# Reading side-chain swaps in a minibinder for a Knr4/Smi1-like protein

The target is a bacterial Knr4/Smi1-like domain-containing protein: MKIEHLEERVNDYRNSIKTVVDKRMLWKNKTKDILLKTLQGIVQQYDIGWKVQELSWIHNNEAINITFDSFPQELIDCTNLIPAYQFLPGGALIFSQSYNGDIYVFMLFPEIENKPQENSMIELGVYAPESITQKFIIEKVDEFLKEIIKWEVPSLKNKVGY

The starting design is a 78-residue minibinder: MFAFKIKQTDGAPLTPNLLRQILVLIFAFTKDEDELEEFLEDLKEYAEENGLDDEEFKKALKRVKEEFKKKFRKRRRR

Backbone model:
């Protein structure tokens, strides 16, 4: 039969489905637990007002975060740059599994009430579930804190926008 | 039949910070416009049940929409 190239494409298609299924199964069986345990360990060791949350919604999509609900009270009390009358949404680092099984990693900056921010979200990358090791997670938390610190400690000319 | 399930270590209530995160996830992973509108209406009802008023929801939604208009184009071109 003159269809060997079609058979190769059909096999490629079957393998692509298996890849997605395997990635989604790895999340459920291993990666989610590594994320949860590592992030919870970080929160338990460093009590700086953050916490770990699991999110699940439609189509069995899941995400795990490490987040600050509001600015630390010490920063609110110590600076005139942050309104003291209201707790503002804090930053978050989010690990989210997409439909194809890959893990999207992104962060949100804290929000200042009633002031728009041009860079309130950063996409840190897209990774296969097997790349999400304890070391990887610690490195992303480190990146997250570095970005938050840059945001909190403004330069002379770019201190508080808007 | 759709439900948002939020699991937290201490069962904390829905906050503006968490609402923002849920909105980001919905916009990141919902491609169909009709499905997006359904999720947003469901989330609005959930937010009201958890003490977040309509103004807080509209503010969060506006910010996330602006975010994805700008960032969505850049992410597709890389």
């Amino acid at each position: 039969m003159k269809i060997e190239h079609l058979e190769e494409r059909v096999n490629d298609y079957r393998n692509s489905i298996k890849t997605v299924v395997d990635k989604r199964m790895l999340w459920k069986n291993k990666t989610k637990d590594i994320l949860l345990k590592t992030l919870q360990g970080i929160v338990q060791q460093y009590d700086i007002g953050w916490k770990v949350q699991e999110l699940s919604w439609i189509h069995n999509n899941e995400a795990i975060n490490i987040t600050f609900d509001s600015f630390p009270q010490e920063l609110i009390d110590c600076t005139n740059l942050i309104p003291a009358y209201q707790f503002l949404p804090g930053g978050a680092l989010i690990f989210s599994q997409s439909y194809n099984g890959d893990i999207y990693v992104f962060m949100l900056f804290p929000e200042i009430e009633n002031k728009p921010q041009e860079n309130s979200m950063i996409e840190l990358g897209v990774y296969a579930p097997e790349s999400i090791t304890q070391k990887f997670i610690i490195e992303k938390v480190d990146e997250f804190l570095k970005e938050i610190i840059k945001w909190e400690v403004p330069s002379l000319k770019n201190k508080v926008g808007y | 039949m759709f439900a948002f399930k939020i699991k937290q270590t201490d069962g904390a209530p829905l906050t503006p910070n968490l609402l923002r995160q849920i909105l980001v996830l919905i916009f990141a992973f919902t491609k169909d416009e009709d499905e997006l509108e359904e999720f947003l209406e469901d989330l609005k009802e959930y937010a009201e049940e958890n003490g977040l008023d309509d103004e807080e929801f509209k503010k969060a939604l506006k910010r996330v929409k602006e975010e994805f208009k700008k960032k969505f184009r850049k992410r597709r071109r890389r």

The site consists mostly of target strands and nearby loops. The binder's N-terminal loop runs alongside target residues Gln53 to Ile58. Its first helix lies across target Trp57, Asn65, Thr67, Phe106 and Leu108, and its third reaches target Glu111, Met121 and Glu123.

Every structure and binding outcome here is computed, and none is measured. Each mutant is built from the reference, the best design so far, and compared with it. Swaps always refer to the binder.

## 1. N17D and F29Y

For N17D with F29Y, predicted binding moves downward. Binder Asp17 keeps a hydrogen bond to target Thr67 but loses the one to the target's Phe68 backbone, perhaps because aspartate lacks asparagine's donor group. Binder Tyr29 gains a hydrogen bond to target Ser96 but leaves Tyr104. Either swap could be responsible.

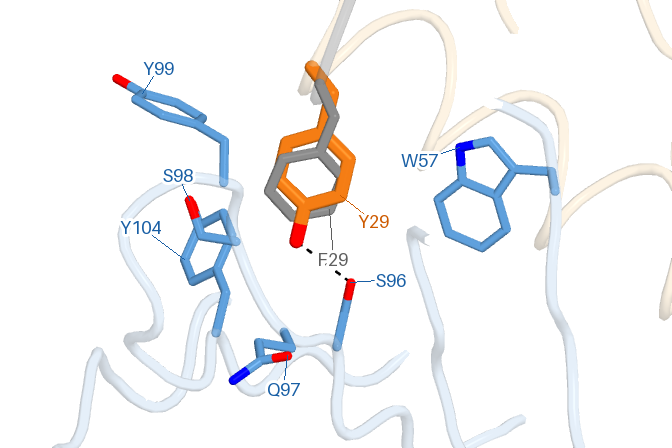
F29Y near target Trp57, Ser96 and Tyr104, with the old side chain gray, the new one orange and target residues blue. Here and below, any dashes link polar atoms that lie close in one sampled model; a bond that most other predictions lack is treated as absent in the text.

## 2. F2W, L25F and F29Y

If we introduce F2W, L25F and F29Y, we expect looser binding. The binder cannot be placed reliably, so its new contacts are unknown. All three swaps add bulk, and binder Leu25 already sits against target Trp57, Ala63 and Phe106, making crowding a possible cause.

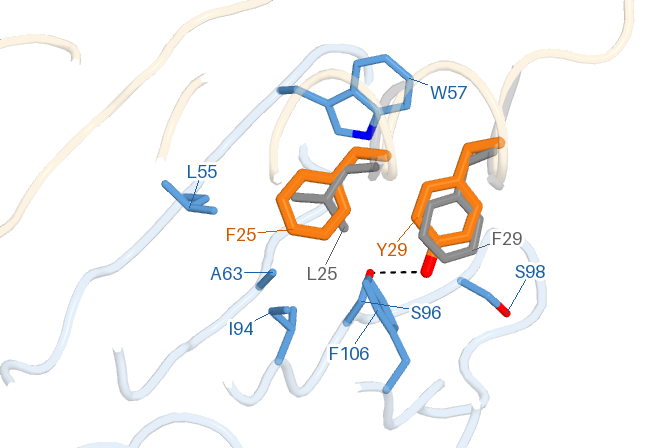
L25F and F29Y near target Trp57, Ala63 and Phe106.

## 3. E35D and F68Y

The mutant with E35D and F68Y is predicted to bind neither more strongly nor more weakly. Binder position 35 has no lasting target contact either way. Binder Phe68 rests on target Met121, whereas tyrosine only grazes it, suggesting that this contact contributes little.

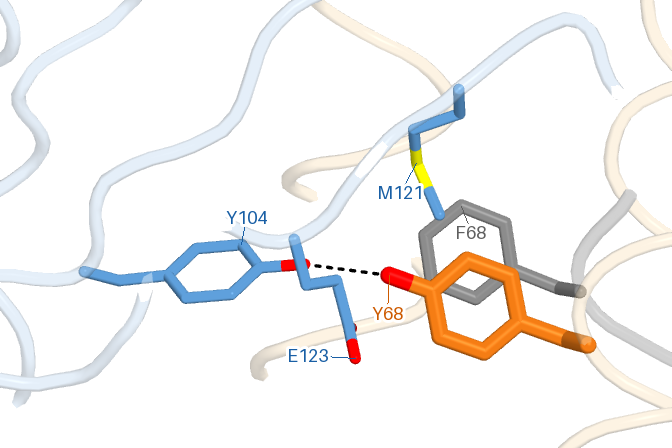
F68Y near target Tyr104, Met121 and Glu123.

## 4. F4Y and A12S

F4Y with A12S appears inconsequential for predicted binding. The ring at binder position 4 shifts from target Trp57 to Ile58, and the new hydroxyl of binder Ser12 bonds to target Lys51. An added hydrogen bond need not bring a net gain.

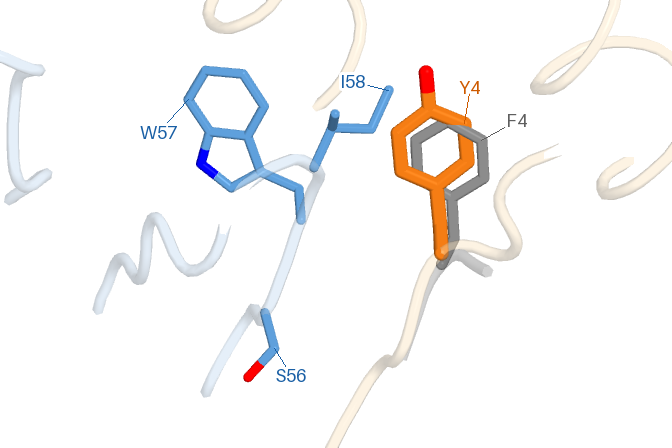
F4Y beside target Ser56, Trp57 and Ile58.

## 5. L18F and E35D

With L18F and E35D, the predicted direction of binding is downward. Binder Leu18 lies against target Leu55, and phenylalanine extends that contact to Gln53. Binder position 35 remains away from the target, so suspicion falls on the ring, although the added contacts do not explain the decline.

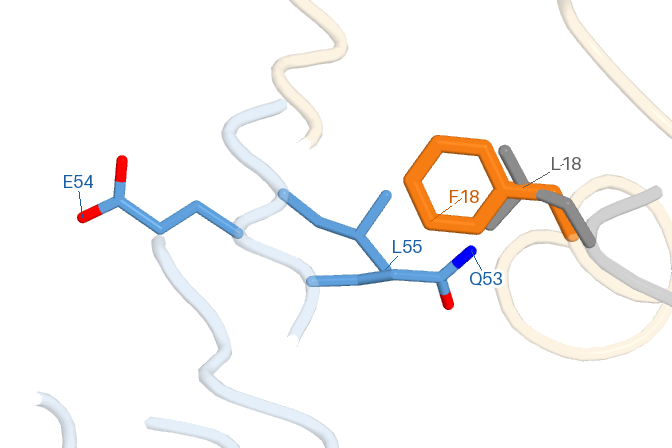
L18F beside target Gln53, Glu54 and Leu55.

## 6. K5S and F29H

Introduce K5S and F29H, and the prediction is tighter binding. Binder His29 retains phenylalanine's contacts with target Trp57, Ser98 and Tyr104 while hydrogen bonding to Ser96. A compact, polar ring plausibly suits this mix of aromatics and hydroxyls. Binder Ser5 loses lysine's hydrogen bonds to target Ser56 in this model. Neither swap is tested alone, and both enter the reference.

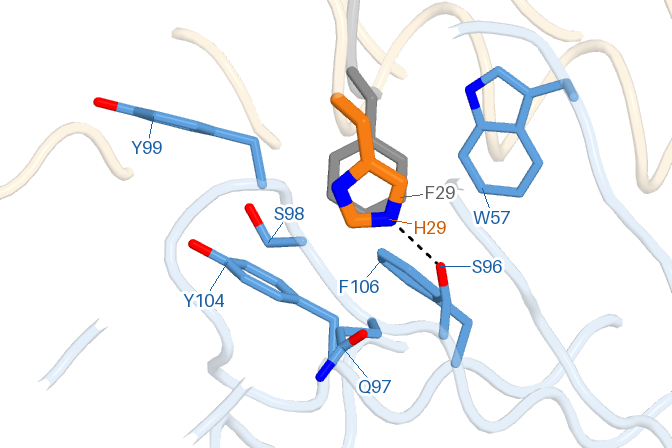
F29H among target Trp57, Ser96, Ser98 and Tyr104.

## 7. Q21M and V24G

Built from the new reference, the mutant with Q21M and V24G is predicted to be a far weaker binder. No dependable placement emerges. Methionine cannot reproduce binder Gln21's hydrogen bonds to target Asn65 and Thr67. Glycine removes the side chain with which binder Val24 meets target Leu108 and Met121.

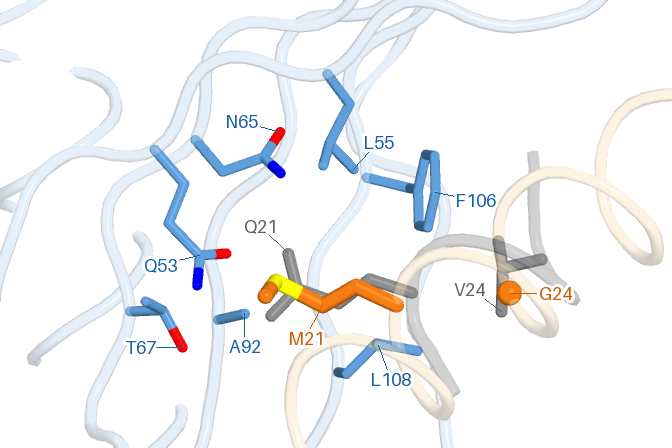
Q21M and V24G near target Asn65, Thr67 and Leu108.

## 8. Q21M, F27Y and D42M

Together, Q21M, F27Y and D42M appear detrimental to predicted binding. Binder Met21 fills much the same space as glutamine, touching target Asn65, Thr67, Ala92 and Ile94, but forms no hydrogen bonds. Binder positions 27 and 42 make no consistent target contact, so the missing amide is the likeliest cause.

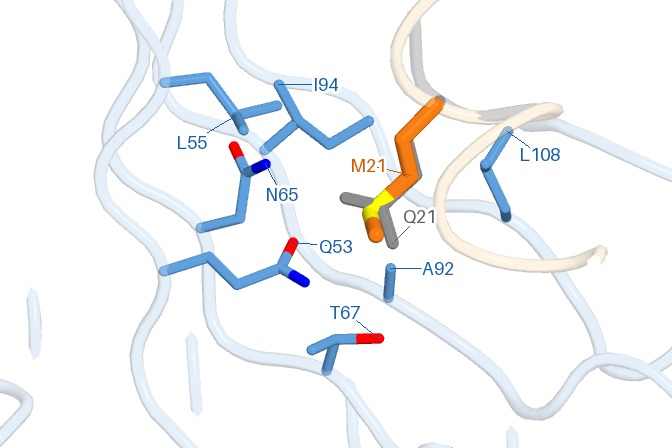
Q21M among target Asn65, Thr67, Ala92 and Ile94.

## 9. K7Y and Q21V

For K7Y with Q21V, computed binding goes down. Binder Tyr7 gives up lysine's salt bridge to target Glu54. The short, nonpolar binder Val21 reaches only target Ile94, and binder Asn17 also loses its bond to target Thr67. A new salt bridge from binder Asp10 to target Lys51 apparently cannot compensate.

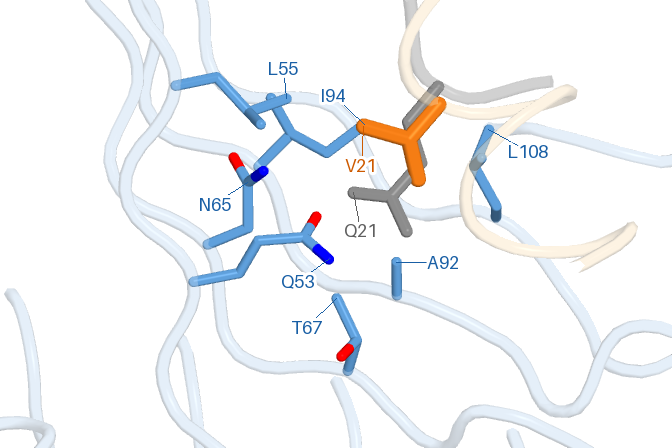
Q21V near target Asn65, Thr67 and Ile94.

## 10. D10W, H29N and K71Y

With D10W, H29N and K71Y in place, we expect looser binding. Binder Asn29 keeps target Trp57 but loses Ser96, Ser98 and Tyr104, suggesting that polarity without a ring is insufficient here. The decline comes despite binder Tyr71 settling against target Met121 and bonding to Glu123. Binder Trp10 only skims the target.

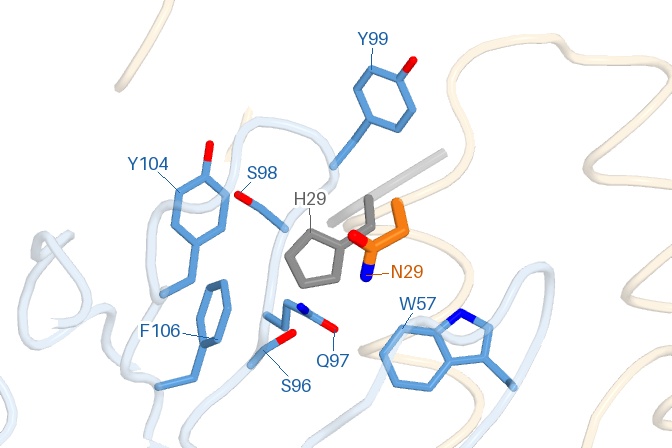
H29N near target Trp57, Ser96 and Tyr104.

## 11. R20A and Q21W

The mutant carrying R20A and Q21W is predicted to bind far more weakly. Its position on the target is uncertain. Alanine removes binder Arg20's salt bridge to target Glu111 and hydrogen bond to the target's Phe109 backbone. Tryptophan replaces binder Gln21's slender amide with a bulky ring, so neighboring polar anchors probably fail together.

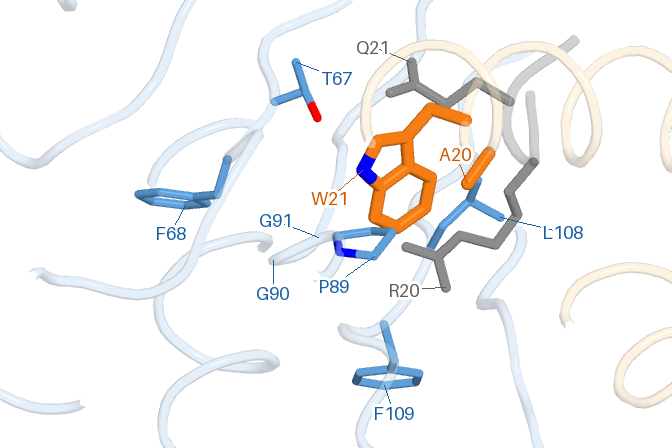
R20A and Q21W near target Thr67, Leu108 and Phe109.

## 12. A3M and F39T

A3M with F39T seems to make no difference to predicted binding. Binder Ala3 brushes target Ile58, while methionine finds no stable partner. Binder Thr39 still touches target Ile58, so this contact apparently does not require a large ring.

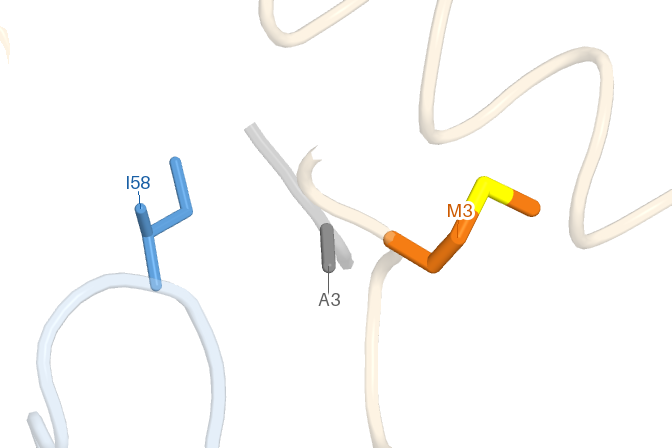
A3M near target Ile58.

## 13. K7S, R20H and F72I

For K7S, R20H and F72I, the binding prediction points downward. Binder His20 keeps target Leu108 but loses the links to Phe109 and Glu111, consistent with its shorter reach and mostly neutral charge. Binder Ser7 also loses the salt bridge to target Glu54, so the cost may be shared. Binder position 72 stays off the interface.

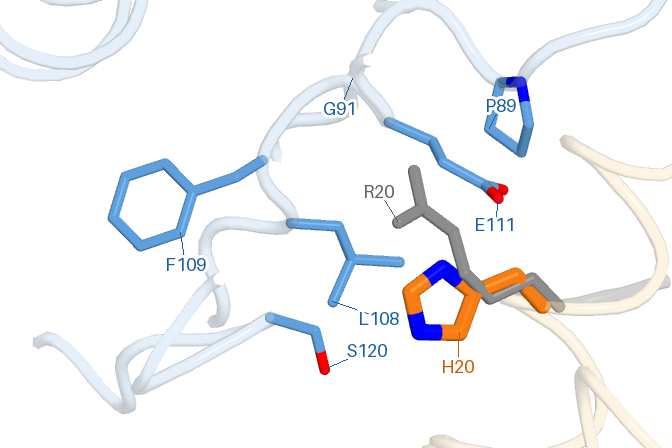
R20H near target Leu108, Phe109 and Glu111.

## 14. L18Q and R20N

If we introduce L18Q and R20N, the prediction is much looser binding. Binder Gln18 leaves target Leu55 and hardly reaches Gln53. Binder Asn20 loses arginine's polar links and only grazes target Leu108. Every replacement of binder Arg20 accompanies a decline, suggesting that its length and charge matter, though it is never swapped alone.

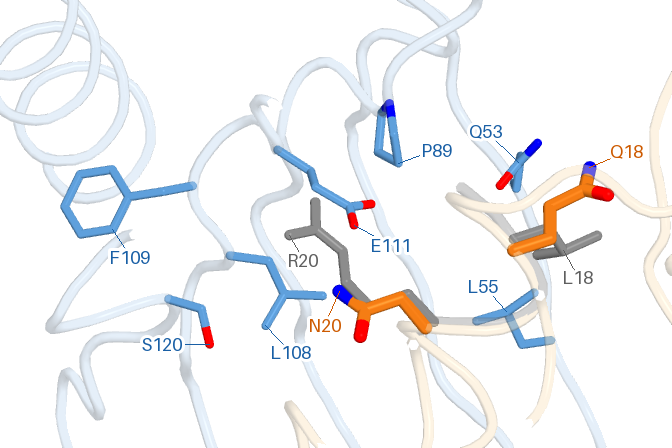
L18Q and R20N near target Gln53, Leu55, Leu108 and Glu111.

## 15. F39Y and K59R

The mutant with F39Y and K59R matches the reference in predicted binding. Binder Tyr39 preserves the contact with target Ile58. Binder Arg59 drops lysine's salt bridge to target Glu113 with no evident penalty, suggesting that this charge pair is dispensable.

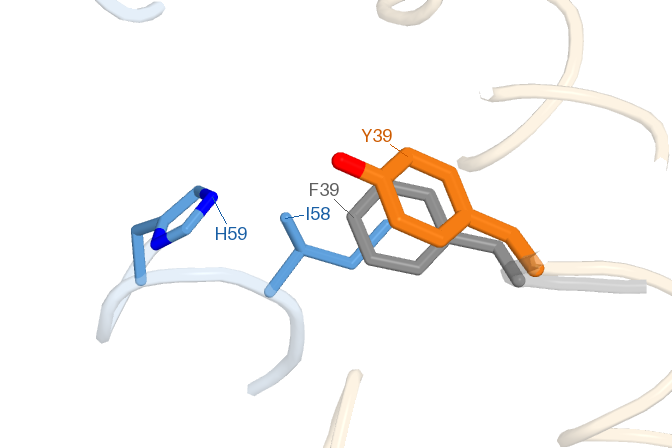
F39Y beside target Ile58 and His59.

## 16. L18E and A28V

L18E with A28V appears beneficial to predicted binding. Binder Glu18 exchanges nonpolar contact with target Leu55 for a hydrogen bond to Gln53, which neither phenylalanine nor glutamine made from this position. The larger binder Val28 meets target Tyr104 instead of Phe106, and binder Leu25 picks up target Phe106. Either change could help, and both join the reference.

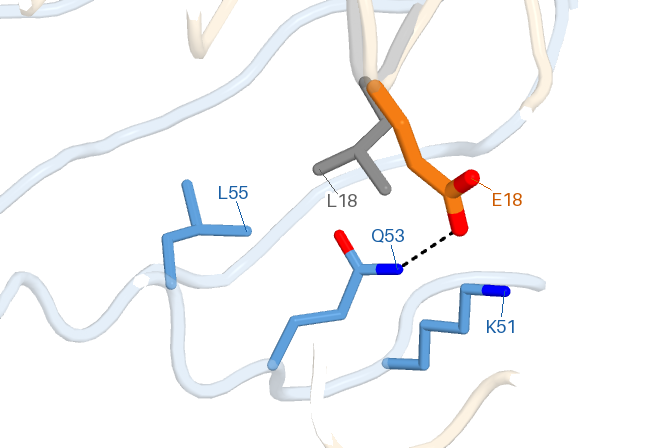
L18E near target Lys51, Gln53 and Leu55.

## 17. S5Y, I6S and R63H

For S5Y, I6S and R63H, predicted binding shows no clear movement. In the current reference, binder Ser5 pairs backbone to backbone with target Ser56, and tyrosine preserves that bond. Binder Ser6 largely loses isoleucine's contact with target Leu55. Binder His63 replaces a salt bridge to target Glu111 with a hydrogen bond and touches Asn114. Gains and losses may cancel.

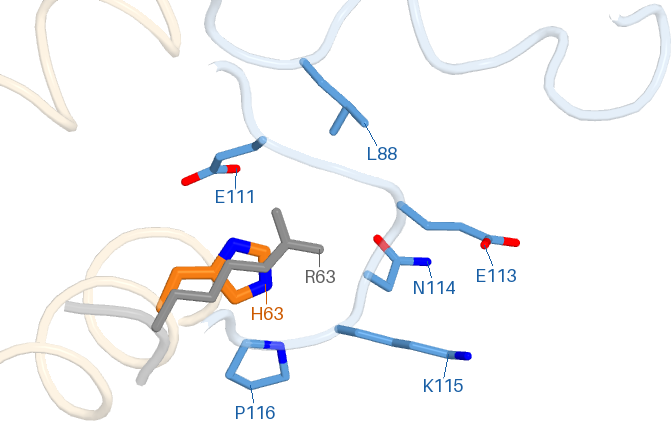
R63H near target Glu111 and Asn114.

## 18. I6V, I22F and R63K

Introducing I6V, I22F and R63K gives tighter predicted binding. Binder Ile22 has no persistent target contact, but phenylalanine reaches target Leu55 and Trp57, plausibly covering more nonpolar surface. Binder Ile26 now meets target Trp57 too. Binder Val6 keeps target Leu55 and adds Gln53, while binder Lys63 retains the salt bridge to target Glu111. Credit belongs to the set, and all three enter the reference.

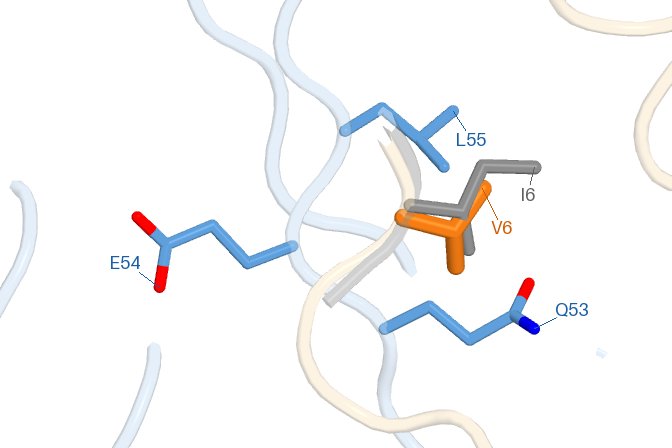
I6V beside target Gln53, Glu54 and Leu55.

## 19. V24G, L25I and K31R

The mutant with V24G, L25I and K31R is predicted to bind about as well as the reference. Binder Gly24 gives up most contact with target Phe106, Leu108 and Met121, but binder Gln21 and Phe27 take up target Leu108 and Met121, respectively. Binder Ile25 keeps target Trp57 and Phe106, trading Ala63 for Ile94. Binder position 31 stays clear. Glycine's tolerance here suggests that V24G alone may not explain mutant 7.

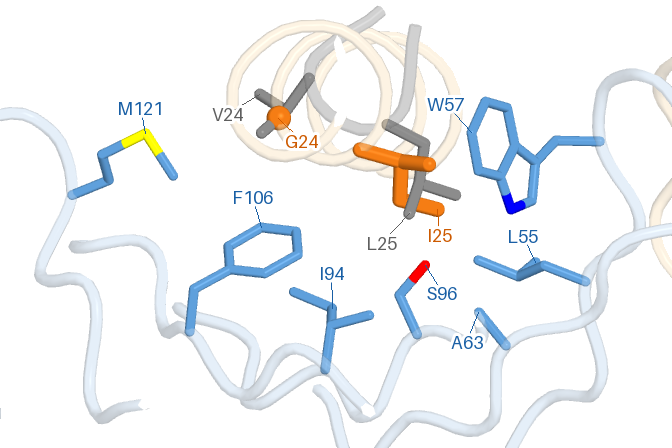
V24G and L25I near target Trp57, Ile94, Phe106 and Met121.

## The resulting design

The best design is mutant 18, which carries K5S, I6V, L18E, I22F, A28V, F29H and R63K. It is predicted to bind far better than the start, with a confidently modelled interface.

Its sequence is: MFAFSVKQTDGAPLTPNELRQFLVLIFVHTKDEDELEEFLEDLKEYAEENGLDDEEFKKALKKVKEEFKKKFRKRRRR

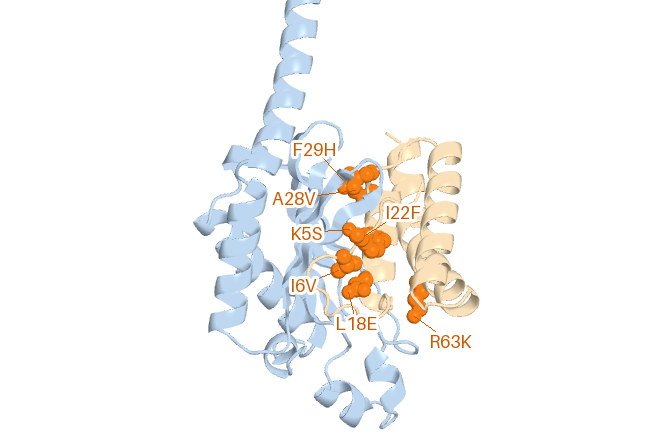
The final complex, with the target pale blue, the binder pale orange and side chains that differ from the start as orange spheres.

## What this target wants

The predictions favor a first helix with polar anchors. Binder Arg20 offers a long, positive side chain to target Glu111 and the Phe109 backbone. Binder Gln21 offers an amide to target Asn65 and Thr67, and binder Asn17 bonds to target Thr67 and the Phe68 backbone.

Around target Leu55, Trp57, Tyr104 and Phe106, the favored binder has an aromatic at 22, medium aliphatic residues at 25 and 28, and histidine at 29, combining ring contact with a bond to target Ser96. Binder Glu18 supplies an acceptor for target Gln53. The binder's N-terminal loop pairs with the target backbone at Glu54 and Ser56, with binder Lys7 matching the glutamate's charge. Binder positions 4, 39, 59, 63 and 68 appear more forgiving.

The predictions argue against shortening binder Arg20 or replacing Gln21 with a nonpolar residue. More tentatively, they disfavor losing binder Lys7, aspartate at 17, phenylalanine at 18 or 25, and tyrosine or asparagine at 29. These preferences all come from combined swaps, so each remains an inference.